Sequence edits in a nanobody against a halobacterial output domain-containing protein

The target was a halobacterial output domain-containing protein, or possibly one domain of it: MSDSSEDGPTYHYTFDPSLQDPVYDVVETIADLEGVEVDELPSVHETVDGMVDNVFSNPPAPEAQVEVSFTYAGYRIRLHQDGNATFIKVA

The starting nanobody, numbered sequentially along its chain, was: EVQLVESGGGLVQPGRSLTLSCAASGFAVSEWITGWYRQAPGKQRELVAAIIDYHFAYADSVKGRFTISRDNAKNSIYLQMNSLRPEDTALYYCAANEWARRVMQYWGQGTQVTVSS

Every structure and binding outcome here came from computation, and none was measured.

Our first design carried A57M in CDR2, where the binder's alanine rested against target V55 and V68. Following this edit, predicted binding was greatly reduced. The variant had no reliable bound arrangement, probably because methionine needed more room than this hydrophobic site offered.

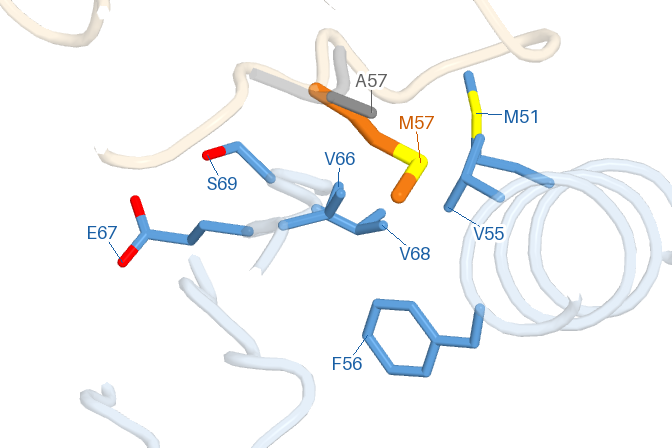
A57M overlaid on the parent pose, with the old side chain gray, the new one orange, and target residues, including M51, V55 and V68, blue. Each close-up shows one of several predicted models, with close polar atoms joined by dashes; the discussion ignores those that don't recur across predictions.

Next came Y54E, at a CDR2 tyrosine that only grazed target S69. In the modelled complex, the variant bound more favorably than the parent sequence, and the edit was carried forward. Glutamate made equally little contact with S69, so the contacts did not explain the gain.

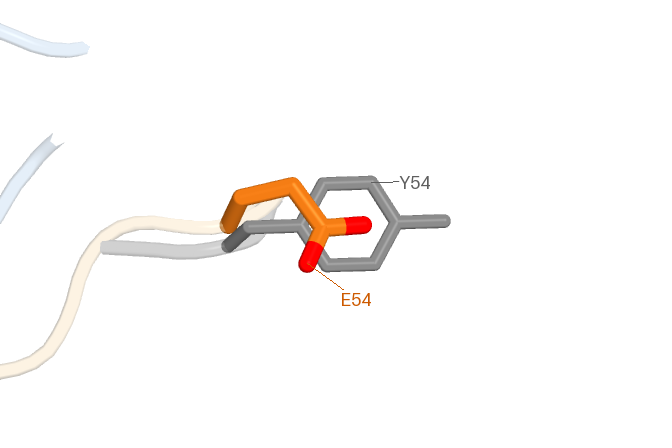
Y54E, with no target residue near enough to draw.

In CDR3, R102Y replaced an arginine that brushed target D53, N54 and S57. The edit appeared highly detrimental to predicted binding. The binder could no longer be placed with confidence, which such light contacts did little to explain.

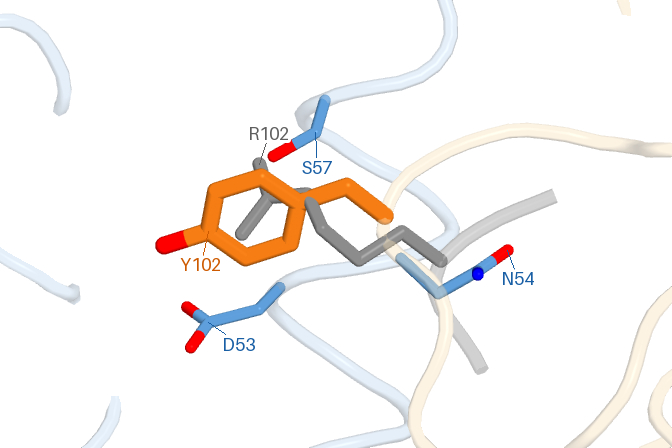
R102Y beside target D53, N54 and S57.

Back in CDR2, I51M changed an isoleucine just within reach of target M51. With this edit, computed affinity fell. The new methionine also made scant contact, and binder R102 gained a hydrogen bond to target S57, leaving the loss unexplained.

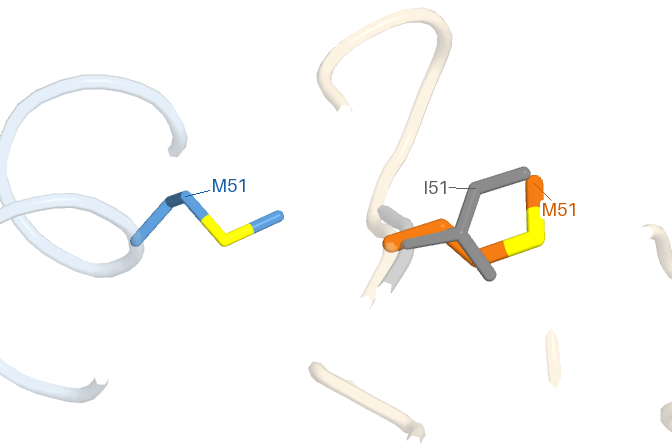
Binder I51M beside target M51.

One position along, I52L altered an isoleucine packed against target T47 and M51. Following the edit, predicted binding was essentially unaltered, and the parent sequence stayed. Leucine met the same partners, although binder W99 lost its packing against target T47. Apparently either aliphatic shape fitted.

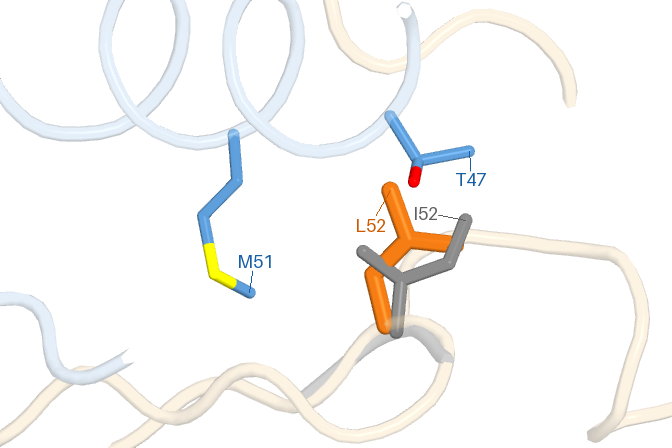
I52L beside target T47 and M51.

A57W put tryptophan in place of the alanine facing target V55 and V68. In the modelled complex, this variant bound far less favorably than the parent sequence. No dependable pose emerged, suggesting that the bulky indole could not fit where a methyl group had sat.

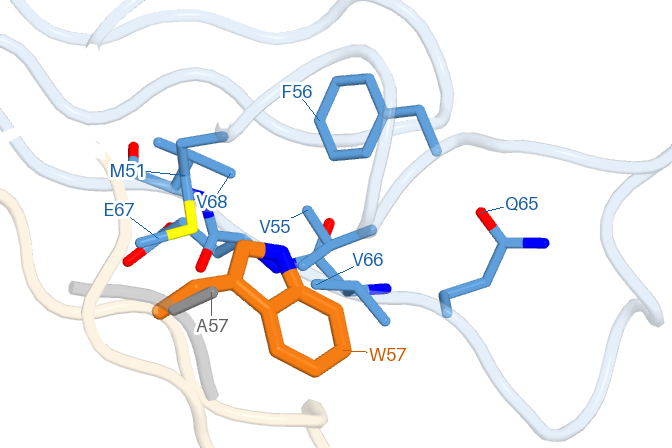
A57W overlaid on the parent pose near target M51, V55 and V68.

W99V exchanged the CDR3 tryptophan that lay against target E46 and T47. The edit appeared very damaging to predicted binding. The binder's placement became uncertain, perhaps because valine was too short to cover the surface beneath the ring.

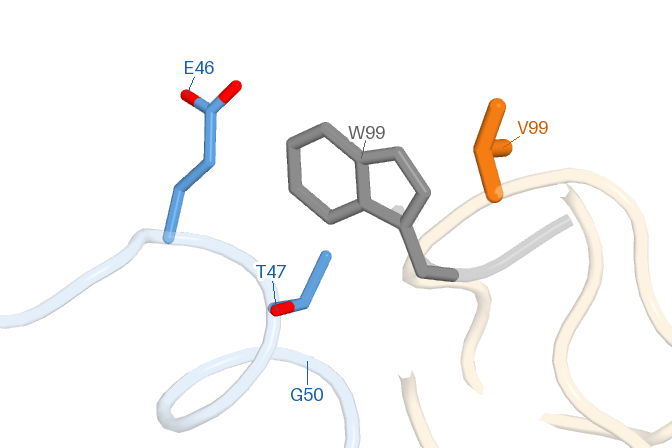
W99V overlaid on the parent pose near target E46, T47 and G50.

A57M then came up again, now alongside Y54E, replacing the alanine against target V55 and V68. With the binder so modified, computed affinity fell steeply. Again there was no convincing pose, consistent with crowding at this site.

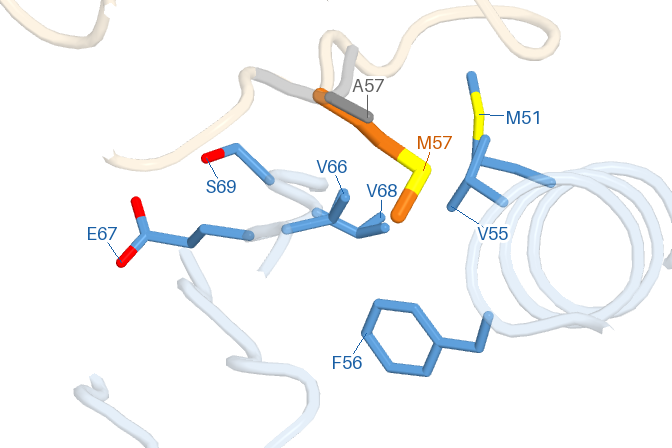
A57M overlaid on the parent pose near target V55, V66 and V68.

Now consider H55Y in CDR2. The histidine hydrogen-bonded to target T47 and packed against T47, V48 and F70. Following the edit, predicted binding was sharply reduced. Tyrosine lay against target V48, M51 and F70 without that hydrogen bond, and binder A50 lost its packing against target M51. The larger ring may have disturbed the surrounding fit.

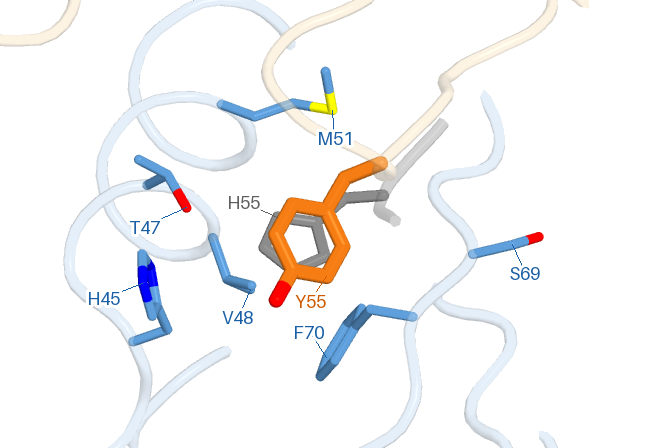
H55Y among target T47, V48, M51 and F70.

A57F placed a phenyl ring where alanine had touched target V55 and V68. In the modelled complex, the variant bound much less favorably than the parent sequence. Like methionine and tryptophan, phenylalanine gave no trustworthy pose, so hydrophobicity apparently could not make up for excess size.

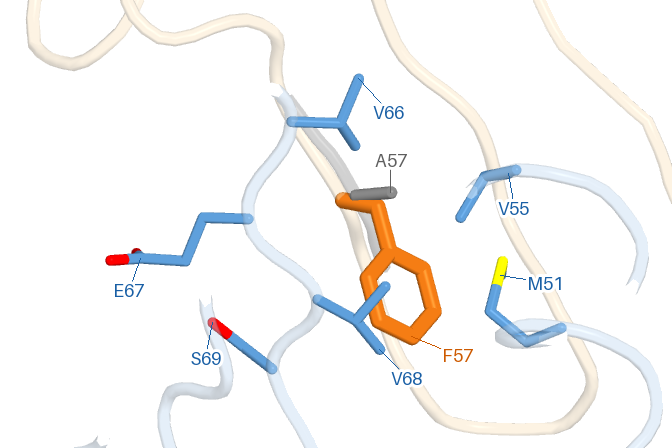
A57F overlaid on the parent pose near target M51, V55 and V68.

M104Q changed a CDR3 methionine that only skimmed target N54. The edit appeared strongly detrimental to predicted binding. No well-defined complex resulted, and direct contacts offered no explanation. Possibly methionine supported the loop's shape in a way that polar glutamine could not.

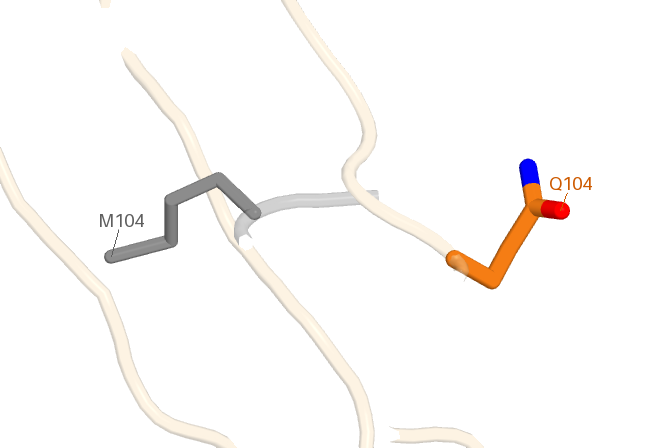
M104Q overlaid on the parent pose, with no target residue near enough to draw.

Y58R altered a CDR2 residue whose backbone hydrogen-bonded to that of target E67. With this edit, expected affinity fell. The backbone bond survived, but binder K63 no longer packed against E67. Arginine might seem a natural partner for that glutamate, yet it may have unsettled the lysine already there.

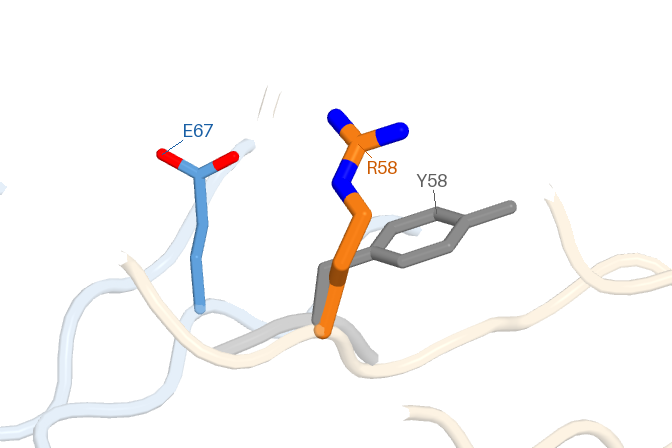
Y58R beside target E67.

H55V replaced the histidine that hydrogen-bonded to target T47 and leaned on T47, V48 and F70. Following the edit, predicted binding was enhanced, and Y54E/H55V became the parent sequence. Valine nestled against target V48, M51 and F70, while binder A57 traded packing with target V68 for M51. Tyrosine at position 55 had reached the same partners and also given up the hydrogen bond, so the likely difference was valine's compact, nonpolar shape.

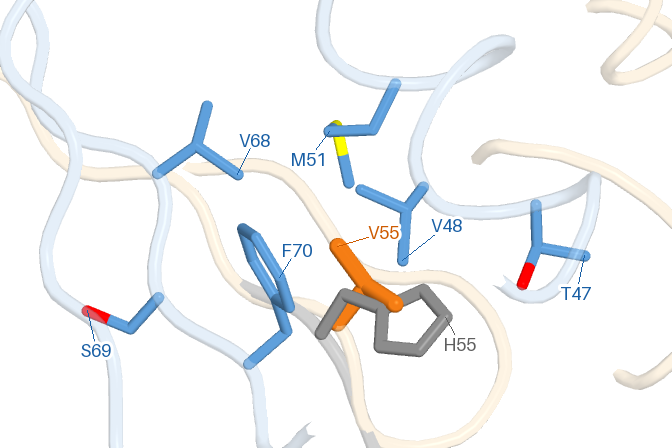
H55V among target T47, V48, M51 and F70.

In CDR3, V103Q changed a valine in glancing contact with target N54 and N58. In the modelled complex, the variant bound about as favorably as the parent sequence and was not kept. Glutamine stayed just as peripheral, apparently finding no useful partner for its amide.

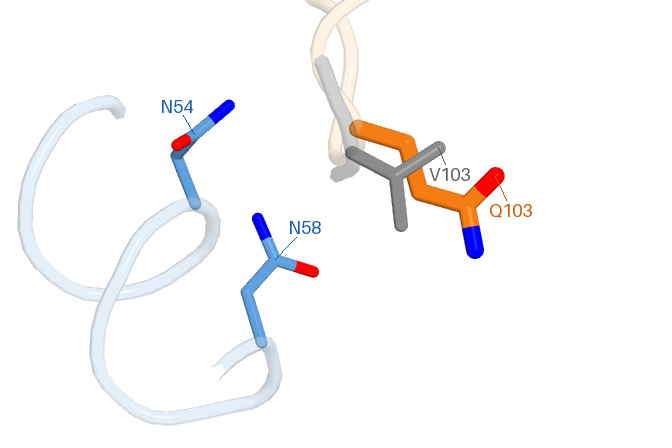
V103Q beside target N54 and N58.

A59Q lengthened a CDR2 side chain that scarcely reached target Q65 and V66. The edit appeared inconsequential for predicted binding and was left out. Both the glutamine and the binder's own E46 now packed against target A64, but this added contact seemed to be worth little.

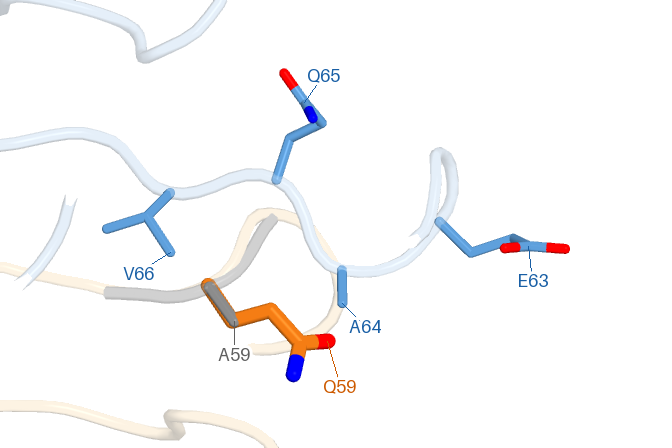
A59Q beside target E63, A64, Q65 and V66.

W99Y swapped the CDR3 tryptophan, which in this parent sequence rested on target E46. With the binder so modified, computed affinity held roughly steady, and tryptophan stayed. Tyrosine hydrogen-bonded to target E46 and packed against E46 and G50. Set beside valine's result in the earlier parent sequence, this suggested that a broad aromatic face mattered here.

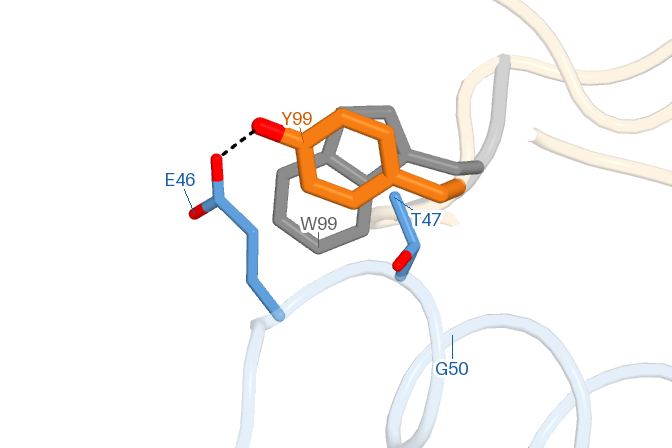
W99Y beside target E46, T47 and G50.

R102Y returned, now with H55V present and the arginine lightly touching target D53, N54, S57 and N58. Following the edit, predicted binding was about the same, and arginine was retained. Tyrosine merely brushed D53, N54 and S57. The contacts did not explain the contrast with its earlier large loss, which could have reflected the changed parent sequence or variability in the predictions.

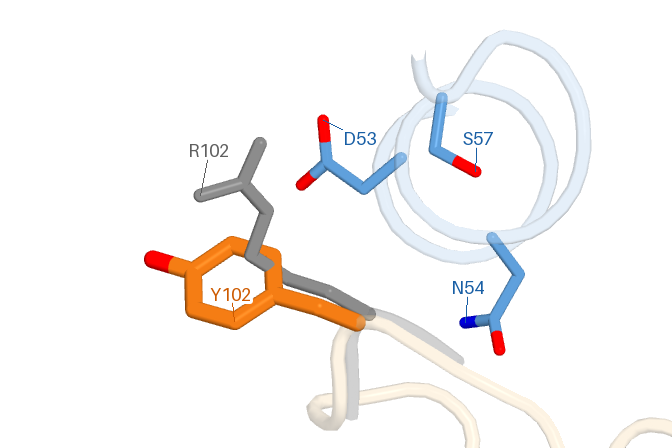
R102Y near target D53, N54 and S57.

V103S put serine in place of the CDR3 valine that grazed target N54 and N58. In the modelled complex, the variant bound about as favorably as the parent sequence, which remained unchanged. Serine kept only faint contact with N54, again suggesting a tolerant position.

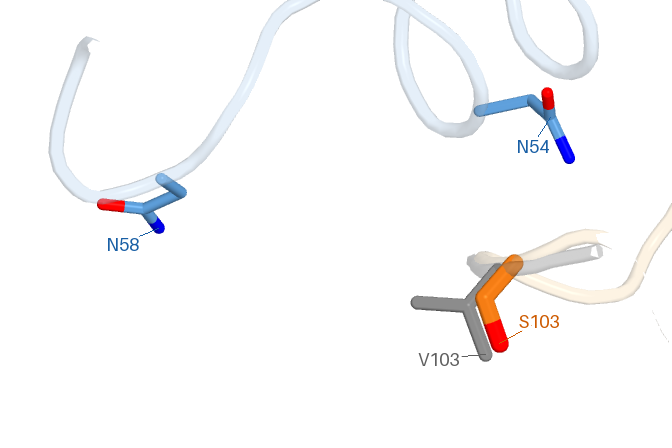
V103S beside target N54 and N58.

The best design overall was Y54E/H55V, with a confidently modelled interface and far better predicted binding than the start: EVQLVESGGGLVQPGRSLTLSCAASGFAVSEWITGWYRQAPGKQRELVAAIIDEVFAYADSVKGRFTISRDNAKNSIYLQMNSLRPEDTALYYCAANEWARRVMQYWGQGTQVTVSS

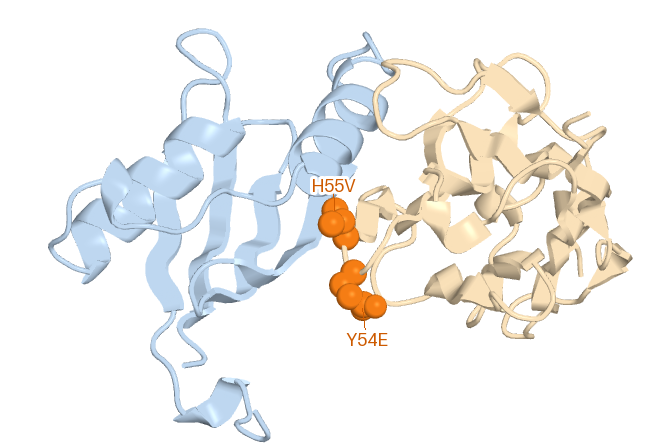
The final complex, with the target pale blue, the binder pale orange, and the Y54E/H55V side chains as orange spheres.

So what did this target want from a binder? The predictions favored an interface built around CDR2 and the nearby framework. The backbones of binder F56, Y58 and D60 paired with target S69, E67 and Q65, while binder D60 hydrogen-bonded to target H80 and binder K63 formed a salt bridge with target E67. Alongside, binder I33, L47, A50 and I52 covered a surface that included target M51 and V55.

Among the binder's side chains, the predictions favored a tiny alanine at 57, a compact hydrophobic valine at 55, isoleucine or leucine at 52, and an aromatic ring at 99. They also preferred glutamate to tyrosine at 54, for no evident reason, and tolerated the edits tried at 59 and 103. They argued against bulk at 57, tyrosine at 55, valine at 99 and glutamine at 104, and less strongly against methionine at 51 and arginine at 58. Tyrosine at 102 was neutral at best. Above all, they favored side chains small enough to let CDR2 lie close against the target.